Client: This site mixes exposed aromatic and aliphatic side chains with lysines and an arginine, so a binder has to cover greasy surface without stranding the charges. How do I approach it for the DUF3828 domain-containing protein from Leeuwenhoekiella? My starting point is a 76-residue minibinder.

The target sequence is: MKKAYFIVLLLAFNVAYSQENEQEKMISRFVLDLFDKSIDPEIVFDEYISTDQEDNLKASATKRKKLVIQIIKETRKNKKDNGWLIPNPEIRKLDDPKVFPYEEVKGLSEIQLQFNTSGEFKDRIYVLTNDKETEILQYFLMSEDKMKIKSFTLFVKAKNSGWFFQY

The starting binder is: QDDPEFFKQLRAFLRILLSVFDDDDDDDDFDPEDPDVNPDSDDEYKEEIRKVYEENSDDMDEETQDLFDELLEKLD

The two are predicted to dock like this:
């Protein structure tokens, strides 16, 4: 009985630790699949993206899905640095995308993330860096359960005030 | 226009939205008799877009205004 209680505590600890590693690994895989033209954009959406379908909003969910699929297509076509709206084409050169919780590397960020109707969700923000870990290349907002990406579309106003467009 | 880089990004995003909403027949994939379908969901999405328009309208150039006007017409 005391062994069972101890085993349950160990499992709970390992699950929490795995979950944080899982977000970083999942986003890293998403970055690779995002730029992989052999993967249908709909498959990328289905595996990685959340569009708030909890309240039975199927009509809105269809339009939001189409939006994200179109953003994936535009990302694959993009050849220029267009700010934070469309992922930078340099990201495609990363063989092993390095992803970190935003709070671990926020000293690299020149952008102050702003949240109004979206709420405060510092624990849900992850970033992709370059290989040298000296520069943030992309921001990600995770869903509330941290199982999927809620947004990788960031608007930046006045050079340094950013907010996520939530799909 | 105070922030040309922001409005450049916003115009690019609005064009993506317009390309998505040009296919109004995509709603054919949902069943309106399904009790889980809520037709008011498009109104919430429209309100998010209207909020962005209203928050930025004072500094908005004519090209950006035209894109918003076109998008909001398609959502009506």
């Amino acid at each position: 009985m005391k062994k069972a209680y101890f085993i349950v505590l160990l499992l709970a600890f390992n699950v929490a630790y795995s979950q944080e590693n899982e977000q970083e690994k999942m986003i890293s895989r998403f970055v690779l699949d995002l730029f992989d033209k052999s993967i249908d954009p709909e498959i990328v959406f289905d595996e990685y993206i959340s569009t708030d379908q909890e309240d039975n909003l199927k009509a809105s969910a269809t339009k939001r899905k189409k939006l994200v699929i179109q953003i994936i297509k535009e990302t694959r076509k993009n050849k220029k640095d267009n700010g934070w709206l469309i992922p930078n084409p340099e990201i495609r050169k990363l063989d092993d995308p390095k992803v970190f919780p935003y709070e671990e590397v926020k000293g690299l960020s020149e952008i102050q993330l702003q949240f109004n109707t979206s709420g405060e969700f510092k624990d849900r923000i992850y970033v992709l860096t370059n290989d040298k870990e000296t520069e943030i290349l992309q921001y990600f907002l995770m869903s509330e359960d941290k199982m999927k990406i809620k947004s990788f579309t960031l608007f930046v106003k006045a050079k340094n005030s950013g907010w996520f467009f939530q799909y | 226009q105070d922030d040309p880089e922001f409005f450049k990004q916003l115009r690019a995003f609005l064009r993506i939205l317009l390309s998505v909403f040009d296919d109004d027949d995509d709603d054919d994939d949902f069943d309106p008799e399904d009790p889980d379908v809520n037709p008011d969901s498009d109104d919430e999405y429209k309100e998010e877009i209207r909020k962005v328009y209203e928050e930025n309208s004072d500094d908005m150039d004519e090209e950006t205004q035209d894109l918003f006007d076109e998008l909001l017409e398609k959502l009506d």

Consultant: Take one edit at a time and compare each mutant with the working design, the best one so far. All structures and binding outcomes here are computed, and none is measured.

Client: How would you describe the impact of E48Q on binding?

Consultant: Strongly positive, the prediction says. Glu48, in the binder's third helix, only grazes target Gln166. Gln48 lies against target Phe165 and Gln166 and hydrogen-bonds to the Gln166 backbone. An amide can donate a hydrogen bond where a carboxylate cannot, and is easier to bury beside a ring, which may explain the gain. The pose also shifts, bringing binder Phe13 onto target Trp84, so the benefit may not all be local. This becomes the working design.

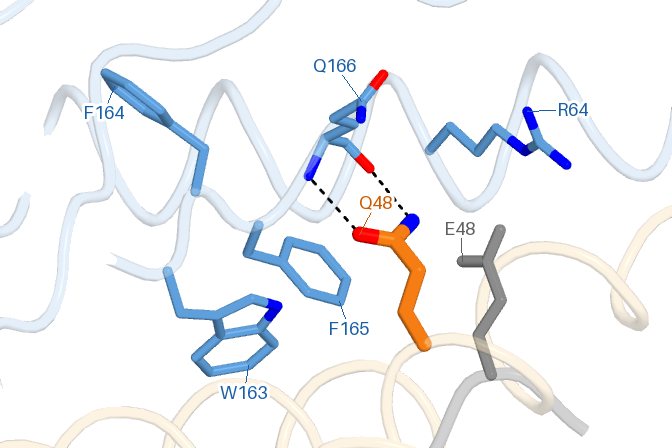
E48Q near target Phe165 and Gln166, with the old side chain gray, the new one orange and target residues blue. In every panel, a dashed line is a polar contact in that particular model; the text counts only contacts that most of the models share.

Client: Does D36E enhance binding to the target?

Consultant: No, predicted binding is essentially unaltered. Neither acid makes a lasting target contact from this binder loop, so the extra length has nothing to act on. Asp36 stays.

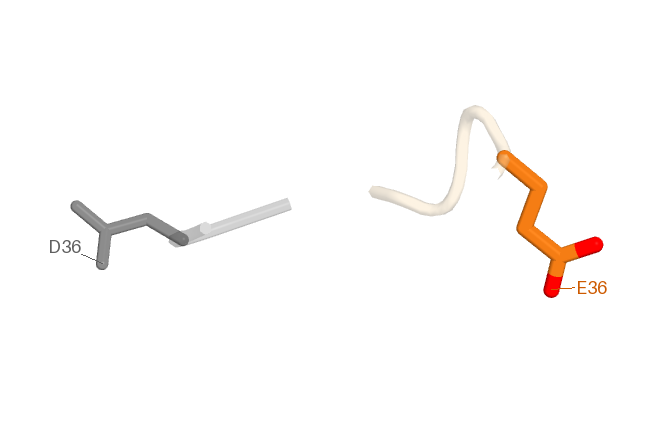
D36E, with the old binder laid onto the new pose and no target residue close enough to draw.

Client: Would L17E be preferred over the working design?

Consultant: No, the working design is predicted to bind better. Leu17, in the binder's first helix, rests against target Leu67. Glutamate still reaches it, but puts a charge against hydrocarbon, probably at a cost in lost hydration. Binder Phe21 also loses touch with target Lys63.

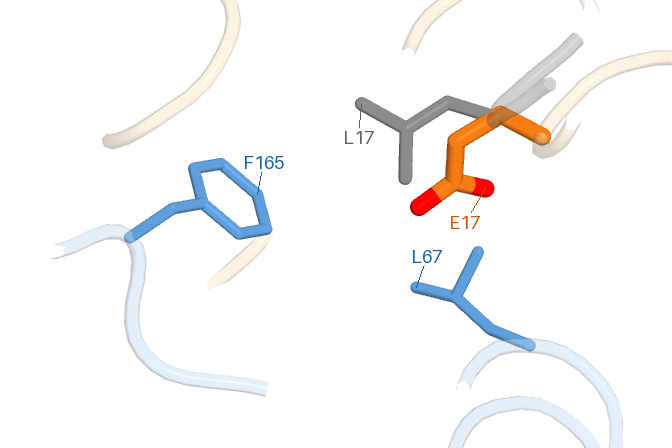
L17E beside target Leu67 and Phe165.

Client: I'm deciding whether to order V20T. Does it bind better or worse?

Consultant: Worse; expected binding drops. Both residues meet target Lys66 and Leu67 from the first helix. Threonine has nearly valine's shape but trades a methyl for a hydroxyl, which presumably suits this nonpolar contact less well.

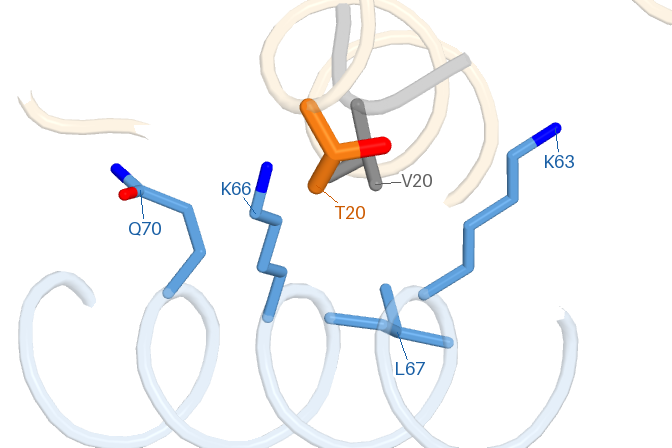
V20T among target Lys63, Lys66, Leu67 and Gln70.

Client: What impact does Q48K have?

Consultant: Negative, most likely. Lysine keeps the contact with target Phe165 and the hydrogen bond to the Gln166 backbone, but no longer nestles against Gln166. The salt bridge from binder Glu44 to target Arg64 goes too. That hydrogen bond alone seems insufficient, and a neutral amide may simply fit better.

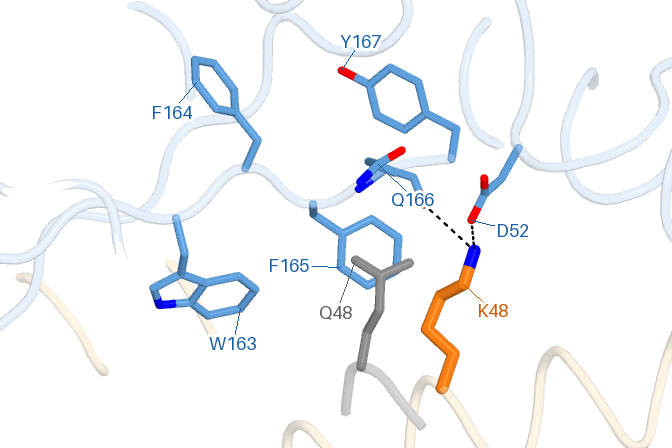
Q48K near target Phe165, Gln166 and Tyr167.

Client: Does F13I improve binding?

Consultant: No, it reduces predicted binding. Phe13, in the first helix, sits among target Trp84, Thr153, Phe155 and Phe165. Isoleucine gives up Trp84, retains the others and picks up target Ile71 and Leu85. It has plenty of neighbors, then, but a flat ring probably fills this aromatic cluster better than a branched chain.

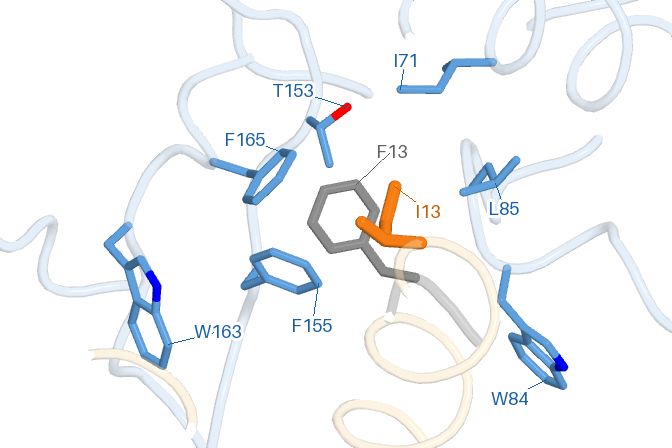
F13I amid target Ile71, Trp84, Leu85, Phe155 and Phe165.

Client: Would you choose I49T over the working design?

Consultant: No, the predictions favor the working design. Ile49, in the third helix, leans on target Phe165, whereas threonine holds no consistent contact. The smaller, more polar side chain apparently leaves part of that ring uncovered.

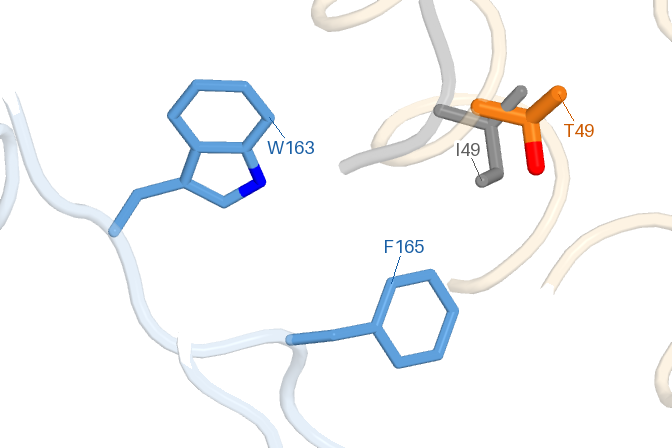
I49T near target Trp163 and Phe165.

Client: If I order Y45F, should I expect better or worse binding?

Consultant: Neither, it's predicted to be about the same. Tyr45, in the third helix, touches target Arg64, Leu67, Phe165 and Tyr167. Phenylalanine keeps all but Tyr167, while nearby polar contacts rearrange. The hydroxyl looks dispensable, but removing it brings no advantage, so Tyr45 stays.

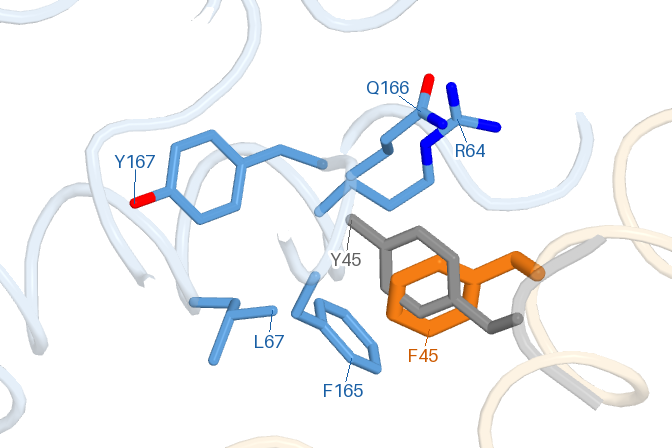
Y45F beside target Arg64, Leu67, Phe165 and Tyr167.

Client: And the effect of Y45E?

Consultant: Strongly negative, most likely. Glutamate forms a salt bridge with target Arg64 but abandons Leu67, Phe165 and Tyr167. An exposed ion pair seems a poor exchange for a ring that spans the target's helix and its C-terminal tail.

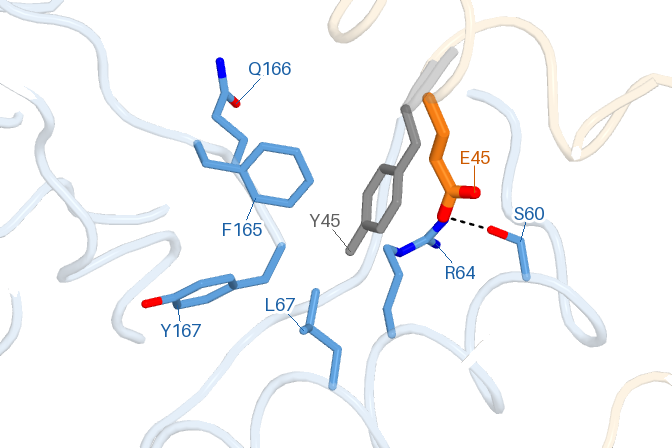
Y45E with target Arg64, Leu67, Phe165 and Tyr167.

Client: Does D3Y strengthen binding?

Consultant: No, computed binding hardly changes. Asp3, in the binder's N-terminal loop, touches target Lys157 and hydrogen-bonds to the backbone of target Ala158. Tyrosine keeps the first contact and drops the second, so that bond may matter little, or the ring may compensate. Asp3 remains.

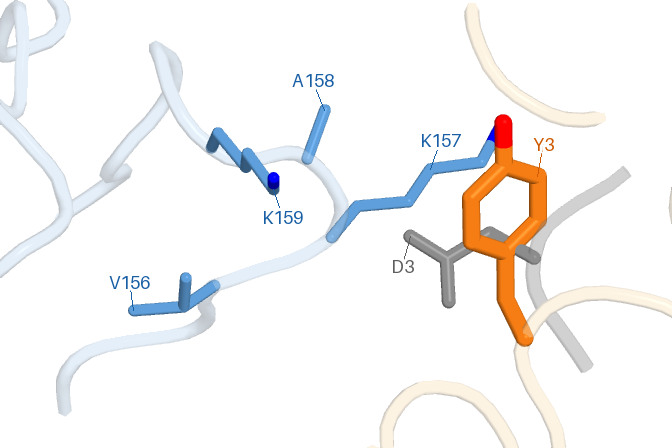
D3Y near target Lys157 and Ala158.

Client: Is Q48N preferable to the working design?

Consultant: No, the working design binds far better in the prediction. Asparagine offers the same amide on a chain one carbon shorter, and it loses both the fit against target Phe165 and Gln166 and the backbone hydrogen bond. Binder Tyr45 also slips off target Leu67 and Tyr167. Reach appears to matter as much as the functional group.

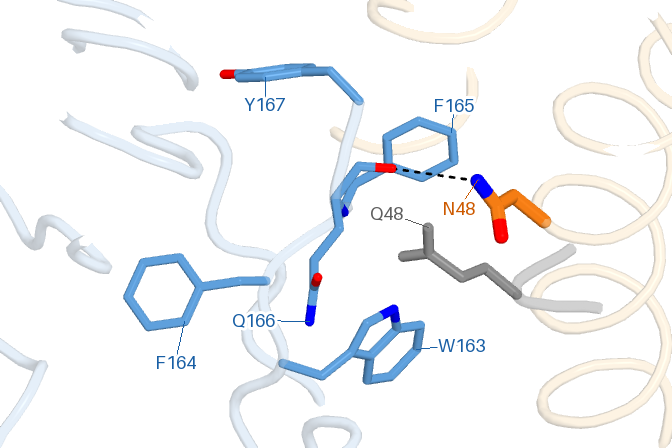
Q48N near target Phe165, Gln166 and Tyr167.

Client: I'm considering ordering V52K. Better or worse?

Consultant: Worse; modelled binding falls. Valine and lysine both contact target Trp163 from the third helix, and nothing else changes, so the contacts don't explain it. A flexible, charged chain may be a costlier way to cover the indole.

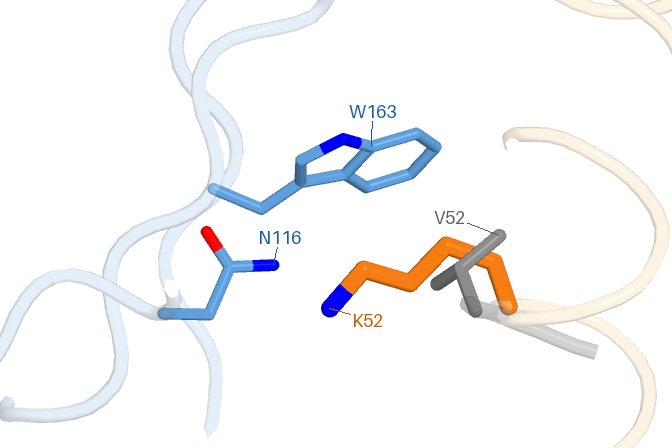
V52K near target Trp163 and Asn116.

Client: How would you describe the impact of L17K?

Consultant: Very negative, by prediction. Lysine still meets target Leu67 and also reaches Phe165, but the pose shifts, binder Tyr45 leaves Leu67, and binder Glu44 loses its salt bridge to target Arg64. Since glutamate also does worse here, I infer that this spot dislikes charge of either sign.

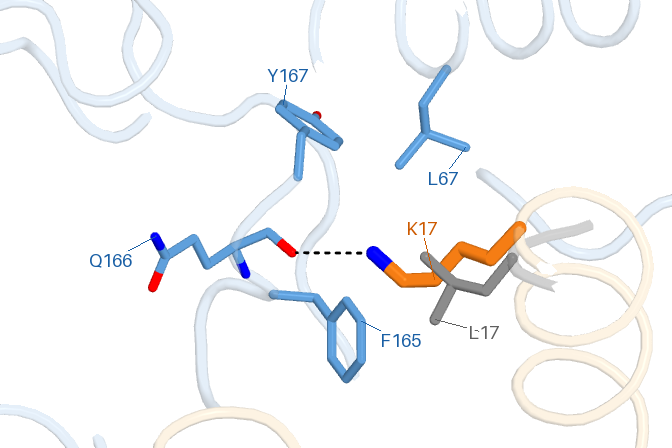
L17K beside target Leu67 and Phe165.

Client: Does D23Y enhance binding?

Consultant: No, it's expected to weaken it. Either residue only brushes target Lys66 from the loop after the first helix, so direct contacts say little about why. Losing a negative charge near that lysine could contribute, and farther off, binder Ile49 lets go of target Phe165.

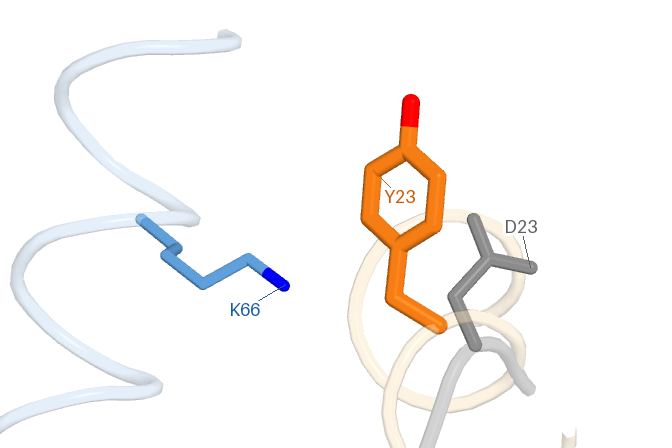
D23Y near target Lys66.

Client: Would Y45H be preferred for engaging the target?

Consultant: No, the working design comes out ahead in the models. Histidine keeps target Arg64, Phe165 and Tyr167 and adds a hydrogen bond to the Tyr167 backbone, but misses Leu67. Phenylalanine keeps Leu67 and holds level, while glutamate loses it along with the aromatic contacts. That pattern suggests a need for a large, mostly nonpolar ring.

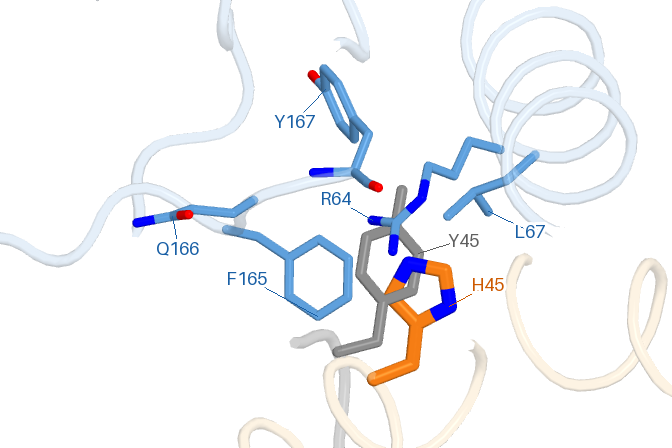
Y45H among target Arg64, Leu67, Phe165 and Tyr167.

Client: Would an order for F6Q get me better or worse binding?

Consultant: Much worse; predicted binding drops sharply. Phe6, early in the first helix, lies across the target strand at Phe155, Val156 and Lys157. Glutamine merely skims target Ala158. Binder Asp3 loses its hold on Lys157 and Ala158, and binder Gln9 leaves Phe155, so the ring probably anchors this whole end.

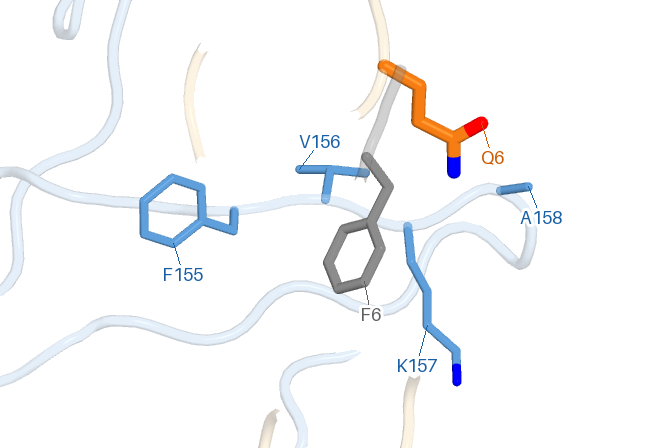
F6Q near target Phe155, Val156, Lys157 and Ala158.

Client: What about the impact of F6V?

Consultant: Strongly negative too, most likely. Valine scarcely reaches target Val156, and the same contacts from binder Asp3 and Gln9 disappear. Being hydrophobic is apparently not enough without the size and flat face of the ring.

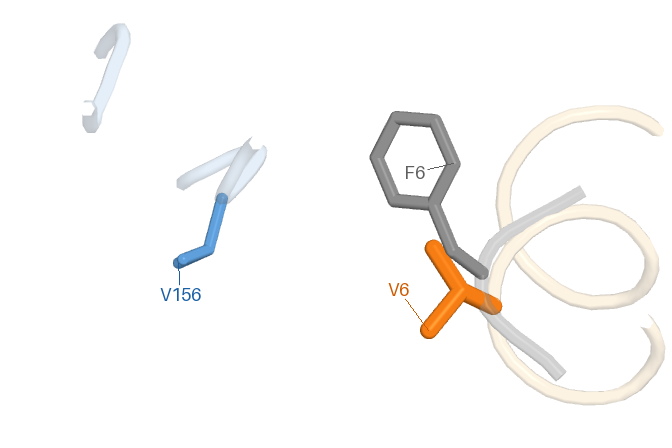
F6V near target Val156, with the old binder laid onto the new pose.

Client: Does F21Y enhance binding?

Consultant: Yes, it enhances predicted binding. Both rings rest against target Lys63 at the end of the first helix. With tyrosine, that lysine also hydrogen-bonds to the backbone of binder Val20 and Asp23 and forms a salt bridge with binder Asp40, though binder Ser41 loses its backbone bond to target Arg64. The hydroxyl has no evident target partner of its own, so it may help indirectly by settling the surrounding loops. This becomes the working design.

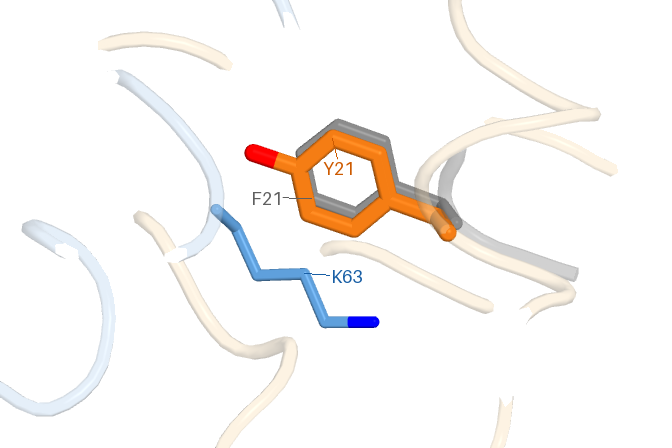
F21Y beside target Lys63.

Client: Which design is best overall?

Consultant: The one carrying E48Q+F21Y. Its interface is predicted with confidence and it ranks far above the start, though real binding remains unknown.

Its sequence is: QDDPEFFKQLRAFLRILLSVYDDDDDDDDFDPEDPDVNPDSDDEYKEQIRKVYEENSDDMDEETQDLFDELLEKLD

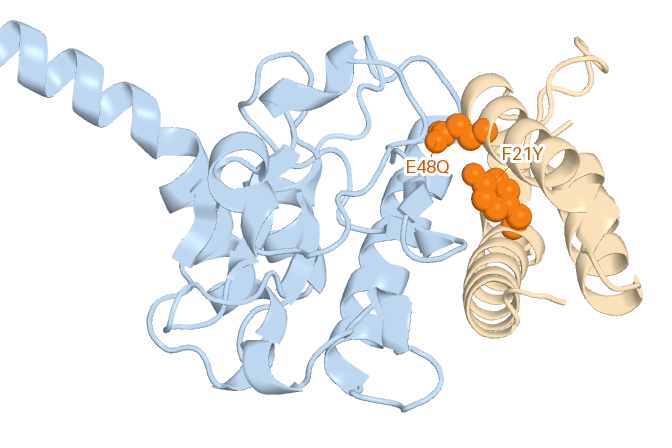
The whole final complex, with the target pale blue, the binder pale orange and the side chains that differ from the start as orange spheres.

Client: So what does this target want from a binder?

Consultant: The predictions favor aromatic rings at three binder positions: Phe6 on the target's Phe155 strand, Phe13 in the cluster of target Trp84, Phe155 and Phe165, and tyrosine or phenylalanine at 45, spanning target Arg64, Leu67 and Phe165. Around them they favor nonpolar side chains, with binder Leu17 and Val20 on target Leu67, binder Ile49 on target Phe165 and binder Val52 on target Trp163.

Polar groups do best in specific places. Binder Gln48 offers a neutral amide long enough to reach the target's Gln166 backbone, and binder Tyr21 sits by target Lys63. Acidic binder residues pair with target Lys63, Arg64, Lys66 and Lys157 around the rim, and Asp23 is better kept than replaced by tyrosine. Binder positions 3 and 36 tolerate the edits tried.

The predictions argue against shrinking the rings, shortening or charging position 48, and putting charges or hydroxyls into the nonpolar contacts. At position 45, even a new salt bridge or hydrogen bond does not appear to repay the lost hydrophobic cover.